Editing a nanobody against ribosomal silencing factor RsfS

The target is RsfS from Eubacteriales, a bacterial protein that keeps the ribosomal subunits from joining.

Target sequence: MVDKKILDLATQIAGILEEKKAQDVRIFRVADRTVIADYFVIATGTSSTHVKALTDEVEFKLGEEGKYPTHSEGYDHAGWIVLDYDSILVHVFQKDSREFFKLEKLWADAEEIKSHMDAKKEGNGK

Starting nanobody: DVQLVESGGGLVQPGGSLRLSCAASESDFSRYIMAWYRQGPGEQRELVAVIILKRLAIYADSVKGRFTISRDNAKNMVYLLMSNLRPEDTAVYYCNRATNGPWGQGTQVTVSS

In silico complex, binder last:
């Protein structure tokens, strides 16, 4: 039940990023790998301006629901921006930075959640 | 512009320890993702450790359990505590704002028996 609320929020964030045309949006369950967060949401923007716009939109939409990050890092350079929503860490990269840091390889064994893709398919396939 | 100066390297025997320091001139240091990298002779620079949100640390497999990254935002410092050093840890070590440069001069760590 608590995990479902957190997963629903991670899925909402992924949807916001997809609506703003982020590339390669992925959700990873990391709760059994670290105590810092339950989920990582990872996405790619096409430029520093796009990366900033993606994270700004997440903050804006969640802020309308009274949800705010407790901290954020990387905004000025925007090669890699992190938003800390406590149980969820949102990572938005430029493509070169995502390939360089290979963050997904550090959690290669983590479960990937694909339900946000299934919700999009439900709109099209049912 | 952030100015980053690495220090604390040196010659150490296998099994020894060193603490590397990275001093930053940026007053709003807490807003940067900080990382340590290293480059061995004839090798490409590789990520060693990343610290995110002062408490989430991510390590390369080769150093996991032996190295500890930390930061002190009040002093604008990032540290890398290296324990149980091995000859393959020999490299020039760099700190950076988890970006593709620019790079400082780094600090040399040499582990030899």
């Amino acid at each position: 039940m608590v995990d479902k609320k957190i997963l629903d929020l991670a899925t909402q964030i992924a949807g916001i990023l997809e609506e703003k045309k982020a590339q390669d949006v992925r959700i990873f369950r990391v709760a059994d790998r670290t105590v810092i967060a339950d989920y990582f949401v990872i996405a790619t923007g096409t430029s520093s301006t796009h990366v900033k716009a993606l994270t700004d939109e997440v903050e804006f939409k969640l802020g309308e629901e009274g949800k705010y990050p407790t901290h954020s890092e990387g905004y000025d350079h925007a090669g890699w921006i992190v938003l800390d929503y406590d149980s969820i860490l949102v990572h938005v990269f430029q493509k070169d930075s995502r390939e360089f840091f290979k963050l997904e390889k550090l959690w290669a064994d983590a479960e990937e959640i694909k339900s946000h893709m299934d919700a999009k398919k439900e709109g099209n396939g049912k | 512009d952030v100015q980053l100066v690495e220090s604390g390297g040196g010659l150490v025997q296998p099994g020894g320890s060193l603490r590397l320091s990275c001093a930053a001139s940026e007053s709003d240091f807490s807003r940067y993702i900080m990382a340590w990298y290293r480059q061995g002779p004839g090798e490409q620079r590789e990520l060693v450790a990343v610290i995110i949100l002062k408490r989430l640390a991510i390590y390369a497999d080769s150093v996991k359990g032996r190295f500890t990254i930390s930061r002190d935002n009040a002093k604008n410092m990032v540290y890398l505590l290296m324990s149980n050093l091995r000859p393959e840890d020999t490299a020039v070590y760099y700190c950076n704002r988890a970006t593709n440069g620019p790079w400082g001069q780094g600090t040399q760590v040499t582990v030899s028996s």

The site spans a sheet bearing the target's His71, Glu73, Trp80, Val82 and Asp84, neighbouring loops with Ile36 and His77, and a helical stretch around Phe101. Numbering runs sequentially along each chain and follows no antibody scheme. All structures and outcomes here are computed, and no affinity is measured. Each candidate edits the nanobody and is compared with the reference, the best design so far.

The first candidate changes alanine 98 to tryptophan in CDR3 and is predicted to bind far worse. The small alanine sits against the target's Phe101, whereas the variant finds no reliable pose. The indole probably needs more room than is available.

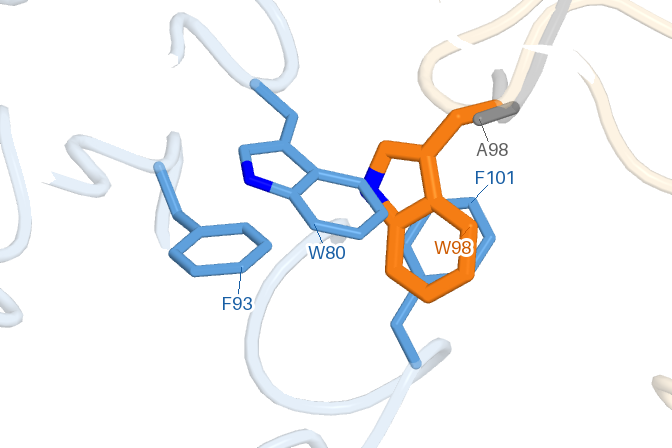
Alanine 98 to tryptophan, overlaid on the reference pose near target Trp80, Phe93 and Phe101, with the old side chain gray, the new one orange and the target blue. Only one of the repeated predictions is pictured each time, with dashes for its possible hydrogen bonds; only those that persist from model to model count as bonds in the text.

With alanine 98 to leucine, predicted affinity falls. Leucine reaches the target's Trp80 as well as Phe101, but binder Ser30 loses its backbone hydrogen bond to target His71, and binder Thr99 leaves target His77. The extra bulk may shift the nanobody.

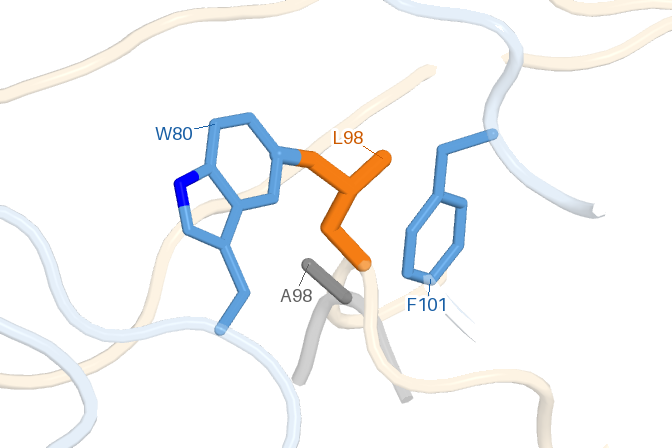
Alanine 98 to leucine, beside target Trp80 and Phe101.

Isoleucine 51 to proline, in CDR2, scores far below the reference. Isoleucine only grazes the target's Glu73, yet the variant cannot be placed with confidence. Proline lacks a backbone NH and may distort the strand leading into the loop.

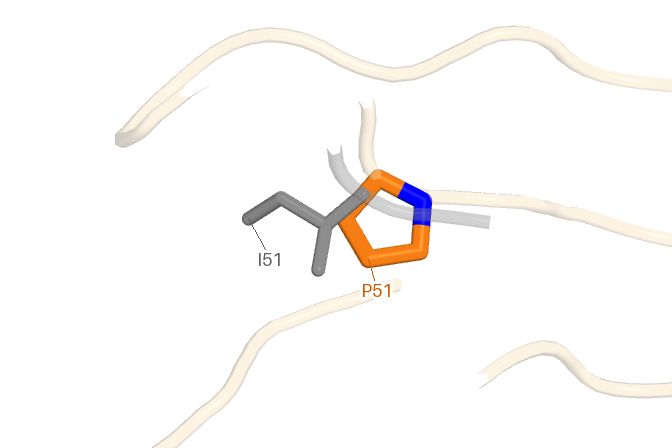
Isoleucine 51 to proline, with no target residue near enough to draw.

Arginine 31 to histidine in CDR1, together with leucine 56 to phenylalanine in CDR2, leaves predicted binding essentially unchanged. Histidine keeps the backbone hydrogen bond to target Gly74 and adds a bond to the backbone of Ser72. Phenylalanine covers the target's Ile36 and Phe40, as leucine does. Binder Tyr32 and Arg97 gain contact with target Asp76 while Thr99 loses its hold on His77, with no net benefit.

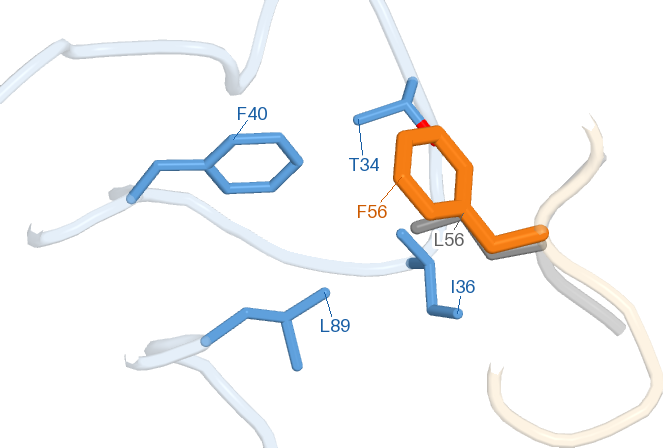
Leucine 56 to phenylalanine, among target Thr34, Ile36, Phe40 and Leu89.

Changing isoleucine 52 to threonine in CDR2 sharply reduces predicted binding. Isoleucine rests on the target's Trp80 and Val82, and with threonine no dependable pose emerges. A smaller, more polar side chain probably covers this hydrophobic patch poorly.

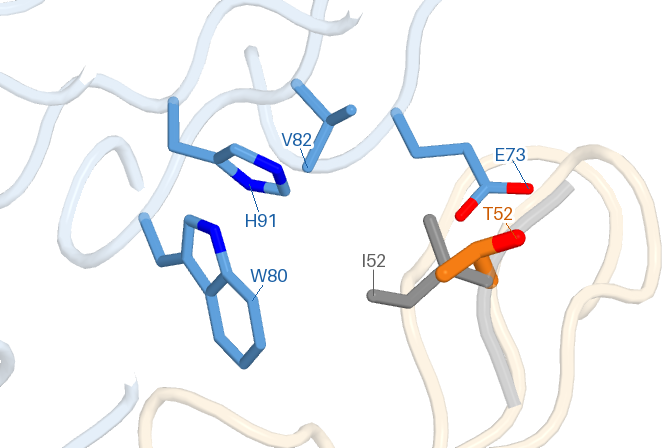
Isoleucine 52 to threonine, overlaid on the reference pose near target Glu73, Trp80 and Val82.

Threonine 99 to glutamine, in CDR3, scores about level with the reference. Glutamine retains contact with the target's His77, extends to Gly79 and hydrogen-bonds to the backbone of Trp80. The cost of taking its amide out of water may cancel the gain.

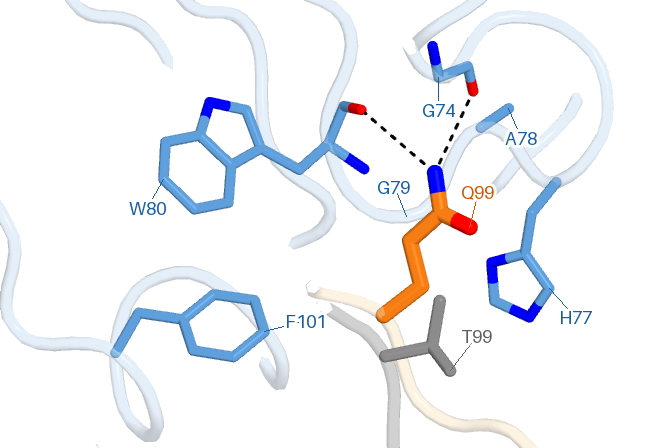
Threonine 99 to glutamine, near target His77, Gly79 and Trp80.

Isoleucine 52 to aspartate is predicted to bind much worse. The packing against target Trp80 and Val82 again gives way to an uncertain pose. A carboxylate is likely a poor match for this nonpolar surface, especially near the target's acidic Glu73.

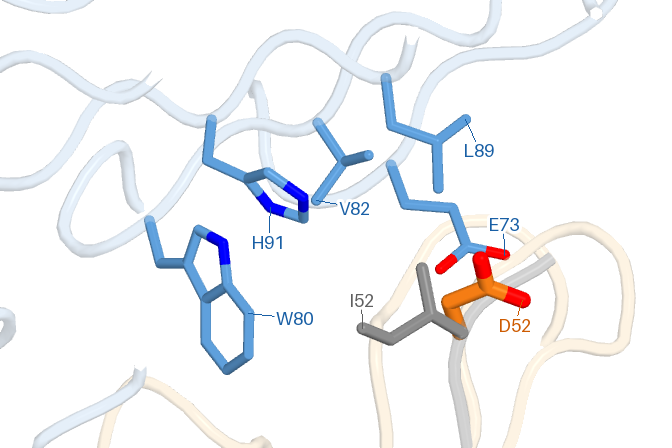
Isoleucine 52 to aspartate, overlaid on the reference pose near target Glu73, Trp80 and Val82.

For isoleucine 51 to threonine, predicted affinity holds steady. Both residues merely brush the target's Glu73. This tolerance supports the idea that proline's problem here lies in the backbone.

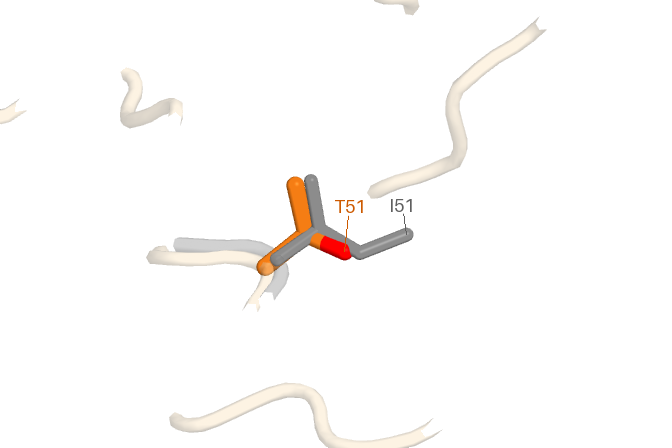
Isoleucine 51 to threonine, with no target residue within drawing range.

Tyrosine 32 to tryptophan, in CDR1, improves predicted binding. Tyrosine lightly touches the target's Glu73 and Asp76, and tryptophan adds only a glancing contact with Gly74. The neighbouring binder Arg31 gains a hydrogen bond to target Ser72, so the benefit may be indirect. This candidate becomes the reference.

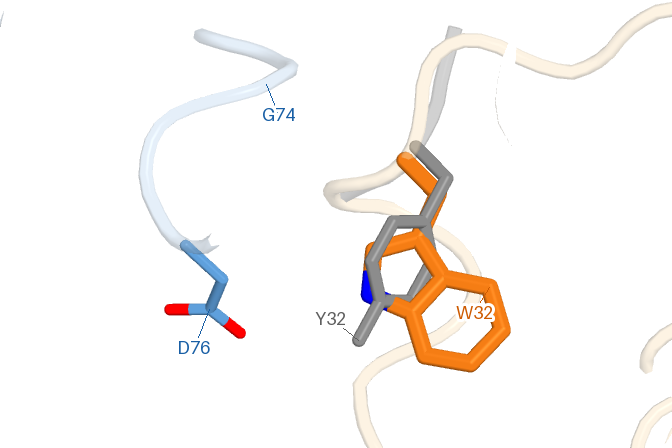
Tyrosine 32 to tryptophan, beside target Gly74 and Asp76.

Pairing isoleucine 52 to proline with arginine 97 to leucine in CDR3 makes predicted affinity fall steeply. Proline keeps contact with target Trp80 but not Val82, and leucine gives up arginine's hydrogen bond and packing with target His77. Binder Ser30 and Leu53 also lose their contacts with target His71, and the Arg31 bond to Ser72 disappears. Either edit could be responsible.

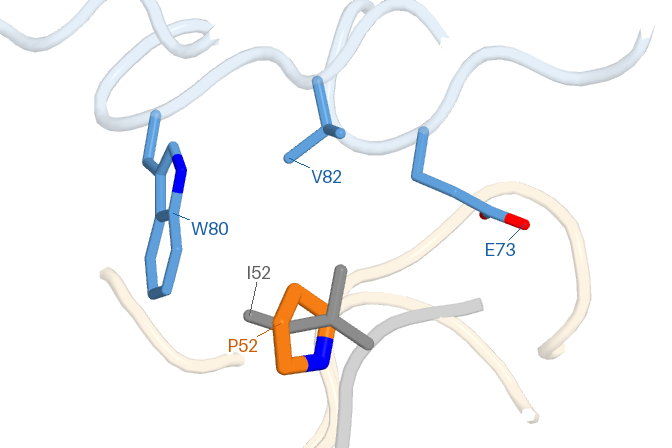
Isoleucine 52 to proline, near target Glu73, Trp80 and Val82.

The candidate combining leucine 53 to tyrosine and arginine 55 to glycine, both in CDR2, is predicted to bind better. Tyrosine keeps the contact with target His71 and the backbone hydrogen bond to Glu73, but drops leucine's packing against Glu73, Val82, Asp84 and Leu89. Glycine forfeits arginine's salt bridge to target Asp84 and scarcely reaches Ile36. Binder Lys54 steps in, lying against both residues and hydrogen-bonding to the Ile36 backbone. Glycine's flexibility may allow this rearrangement, although the edits are not separated here. Both are carried forward.

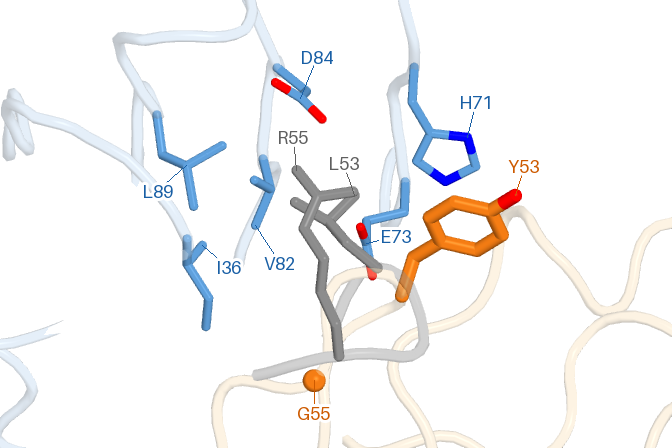
Leucine 53 to tyrosine and arginine 55 to glycine, with target Ile36, His71, Glu73 and Asp84.

With threonine 99 to phenylalanine, predicted affinity rises. In the current reference, threonine hydrogen-bonds to the target's His77. The ring trades that bonding for packing across His77, Gly79, Trp80, Ser97 and Phe101, and probably suits this aromatic-rich hollow better than a polar group does. Contact with target Leu106 meanwhile passes from binder Ile58 to Leu56. Phe99 joins the reference.

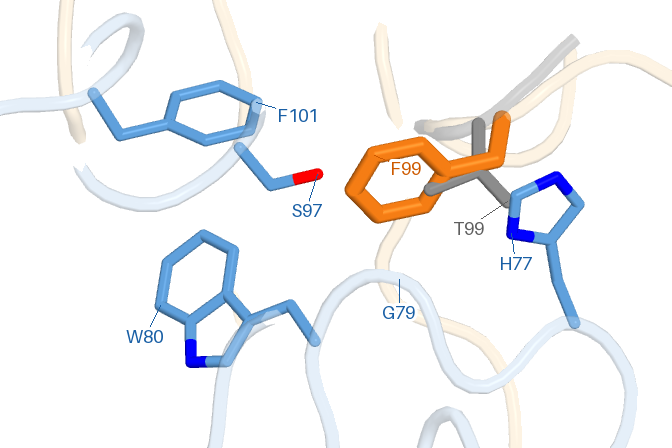
Threonine 99 to phenylalanine, among target His77, Gly79, Trp80, Ser97 and Phe101.

Reverting tryptophan 32 to tyrosine makes little difference to predicted binding. The faint contact with target Asp76 goes, the one with Glu73 stays, and binder Ile52 picks up target Val82. Tryptophan's earlier advantage seems to depend on the surrounding design, but it remains in the reference.

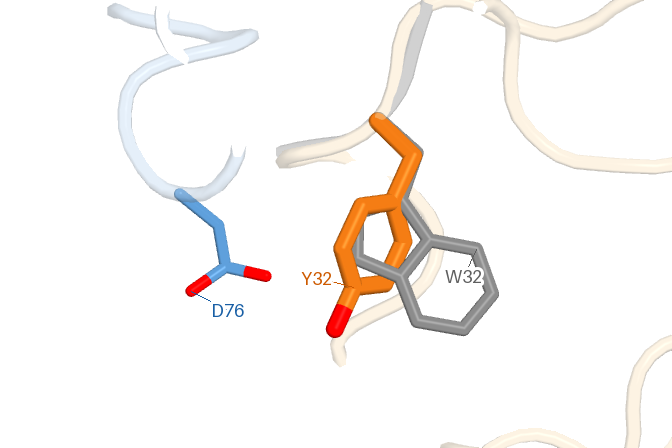
Tryptophan 32 to tyrosine, beside target Asp76.

Serine 30 to lysine in CDR1, combined with tyrosine 53 to leucine, scores far below the reference. Lysine preserves the backbone hydrogen bond to target His71. Leucine keeps tyrosine's contacts and adds packing against Glu73. Binder Ile58 moves from target Phe101 to Leu106, and Ala98 meets Phe101. These modest shifts do not explain the drop, and neither edit can be singled out.

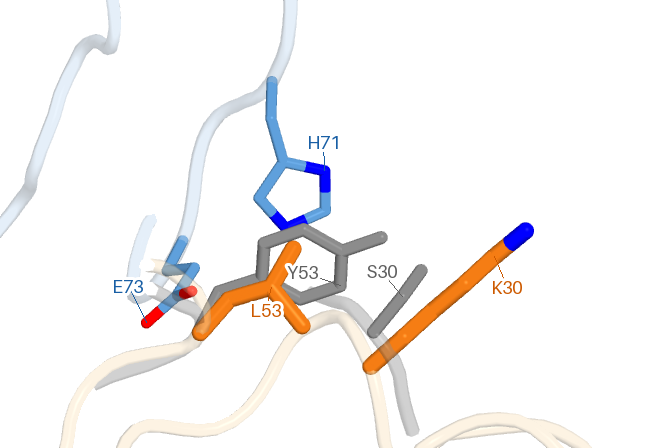
Tyrosine 53 to leucine and serine 30 to lysine, near target His71 and Glu73.

Predicted binding is about the same after arginine 31 to asparagine. The hydrogen bond to target Ser72 is lost, the backbone bond to Gly74 persists, and binder Ile52 gains contact with target Val82. Position 31 appears to work mainly through its backbone.

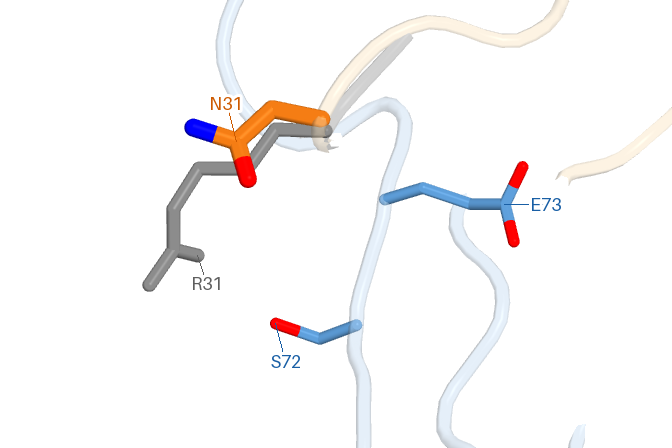
Arginine 31 to asparagine, next to target Ser72 and Glu73.

Alanine 98 to leucine, tried again on the current reference, leaves predicted affinity roughly where it is. Alanine now has no consistent target contact. Leucine reaches the target's Trp80 and Phe101, but binder Phe99 lets go of Trp80 and Ser97, suggesting that the neighbours compete for the same surface.

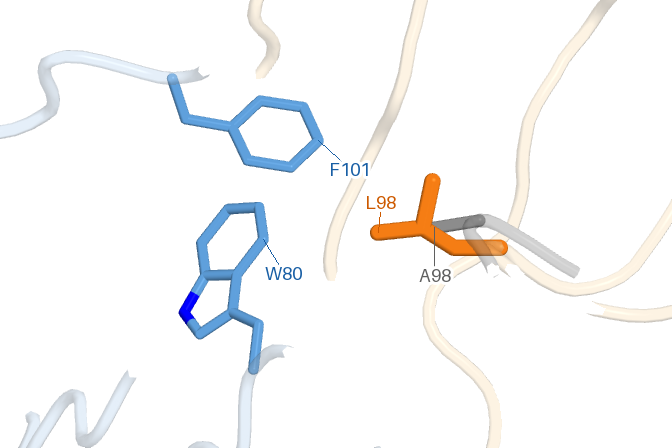
Alanine 98 to leucine, with target Trp80 and Phe101.

The candidate with isoleucine 33 to histidine in CDR1 and alanine 57 to valine in CDR2 is predicted to bind far worse. Histidine keeps isoleucine's packing against target Glu73 and Trp80, reaches Val82, and hydrogen-bonds to Glu73 and the Trp80 backbone. Valine, like alanine, only skims target Leu106, while binder Leu56 shifts from Leu106 to Ile36. Burying a polar ring may cost more than its bonds return, though valine could also contribute.

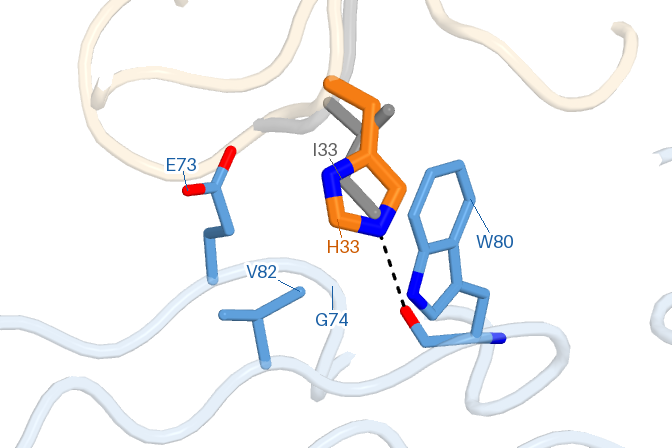
Isoleucine 33 to histidine, among target Glu73, Gly74, Trp80 and Val82.

Glycine 55 to arginine together with arginine 97 to lysine greatly reduces predicted binding. In the reference, Gly55 hardly meets target Ile36 and Arg97 has no lasting target contact. The variant has no trustworthy pose. Arginine may disturb the rearranged CDR2 turn, but an effect of lysine on CDR3 cannot be excluded.

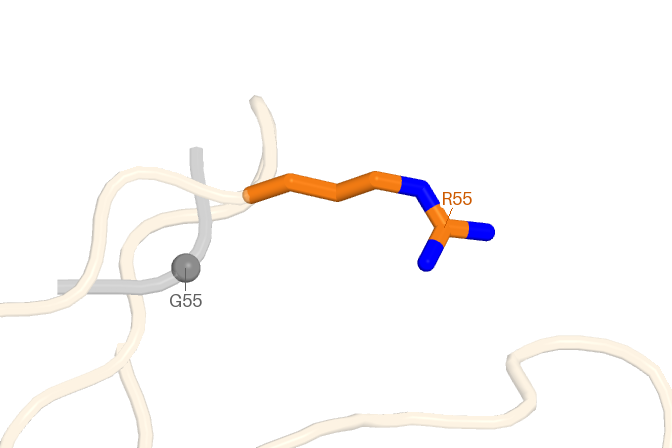
Glycine 55 to arginine, with no target residue close enough to show.

The best design carries Trp32, Tyr53, Gly55 and Phe99. It is predicted to bind far better than the starting nanobody, with a confidently modelled interface.

Final sequence: DVQLVESGGGLVQPGGSLRLSCAASESDFSRWIMAWYRQGPGEQRELVAVIIYKGLAIYADSVKGRFTISRDNAKNMVYLLMSNLRPEDTAVYYCNRAFNGPWGQGTQVTVSS

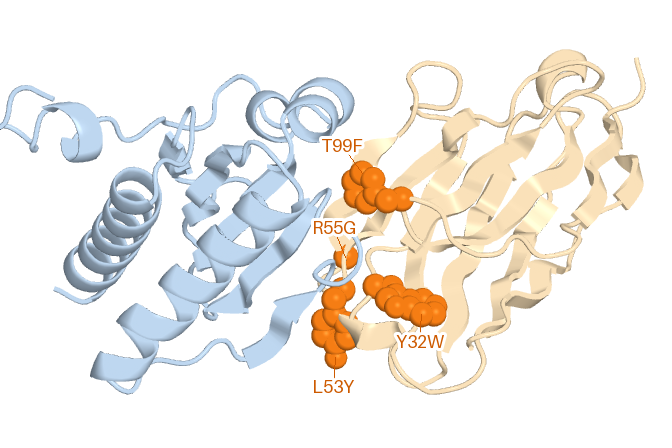
The final complex, with the target pale blue, the nanobody pale orange and the side chains that differ from the start as orange spheres.

The predictions favor hydrophobic cover for the target's Trp80 and Phe101, supplied by binder Ile33, Leu47, Val50, Ile52 and Ile58, with an aromatic ring at 99 filling the hollow beside target His77. Binder Leu56 extends that cover to target Phe40, Leu106 and Trp107. Binder residues 30, 31 and 53 hold the target's His71 to Gly74 edge through backbone hydrogen bonds, with some freedom of side chain at 31. In CDR2, Tyr53 and Gly55 are favored as a pair, with Lys54 forming a salt bridge to target Asp84.

The predictions argue against polar residues at binder position 52, proline at 51 and tryptophan at 98, where alanine suffices. Histidine at 33, lysine at 30, proline at 52 and replacements for Arg97 warrant caution, although each appears only alongside another edit. Added hydrogen bonds alone do not reliably raise predicted affinity at this site.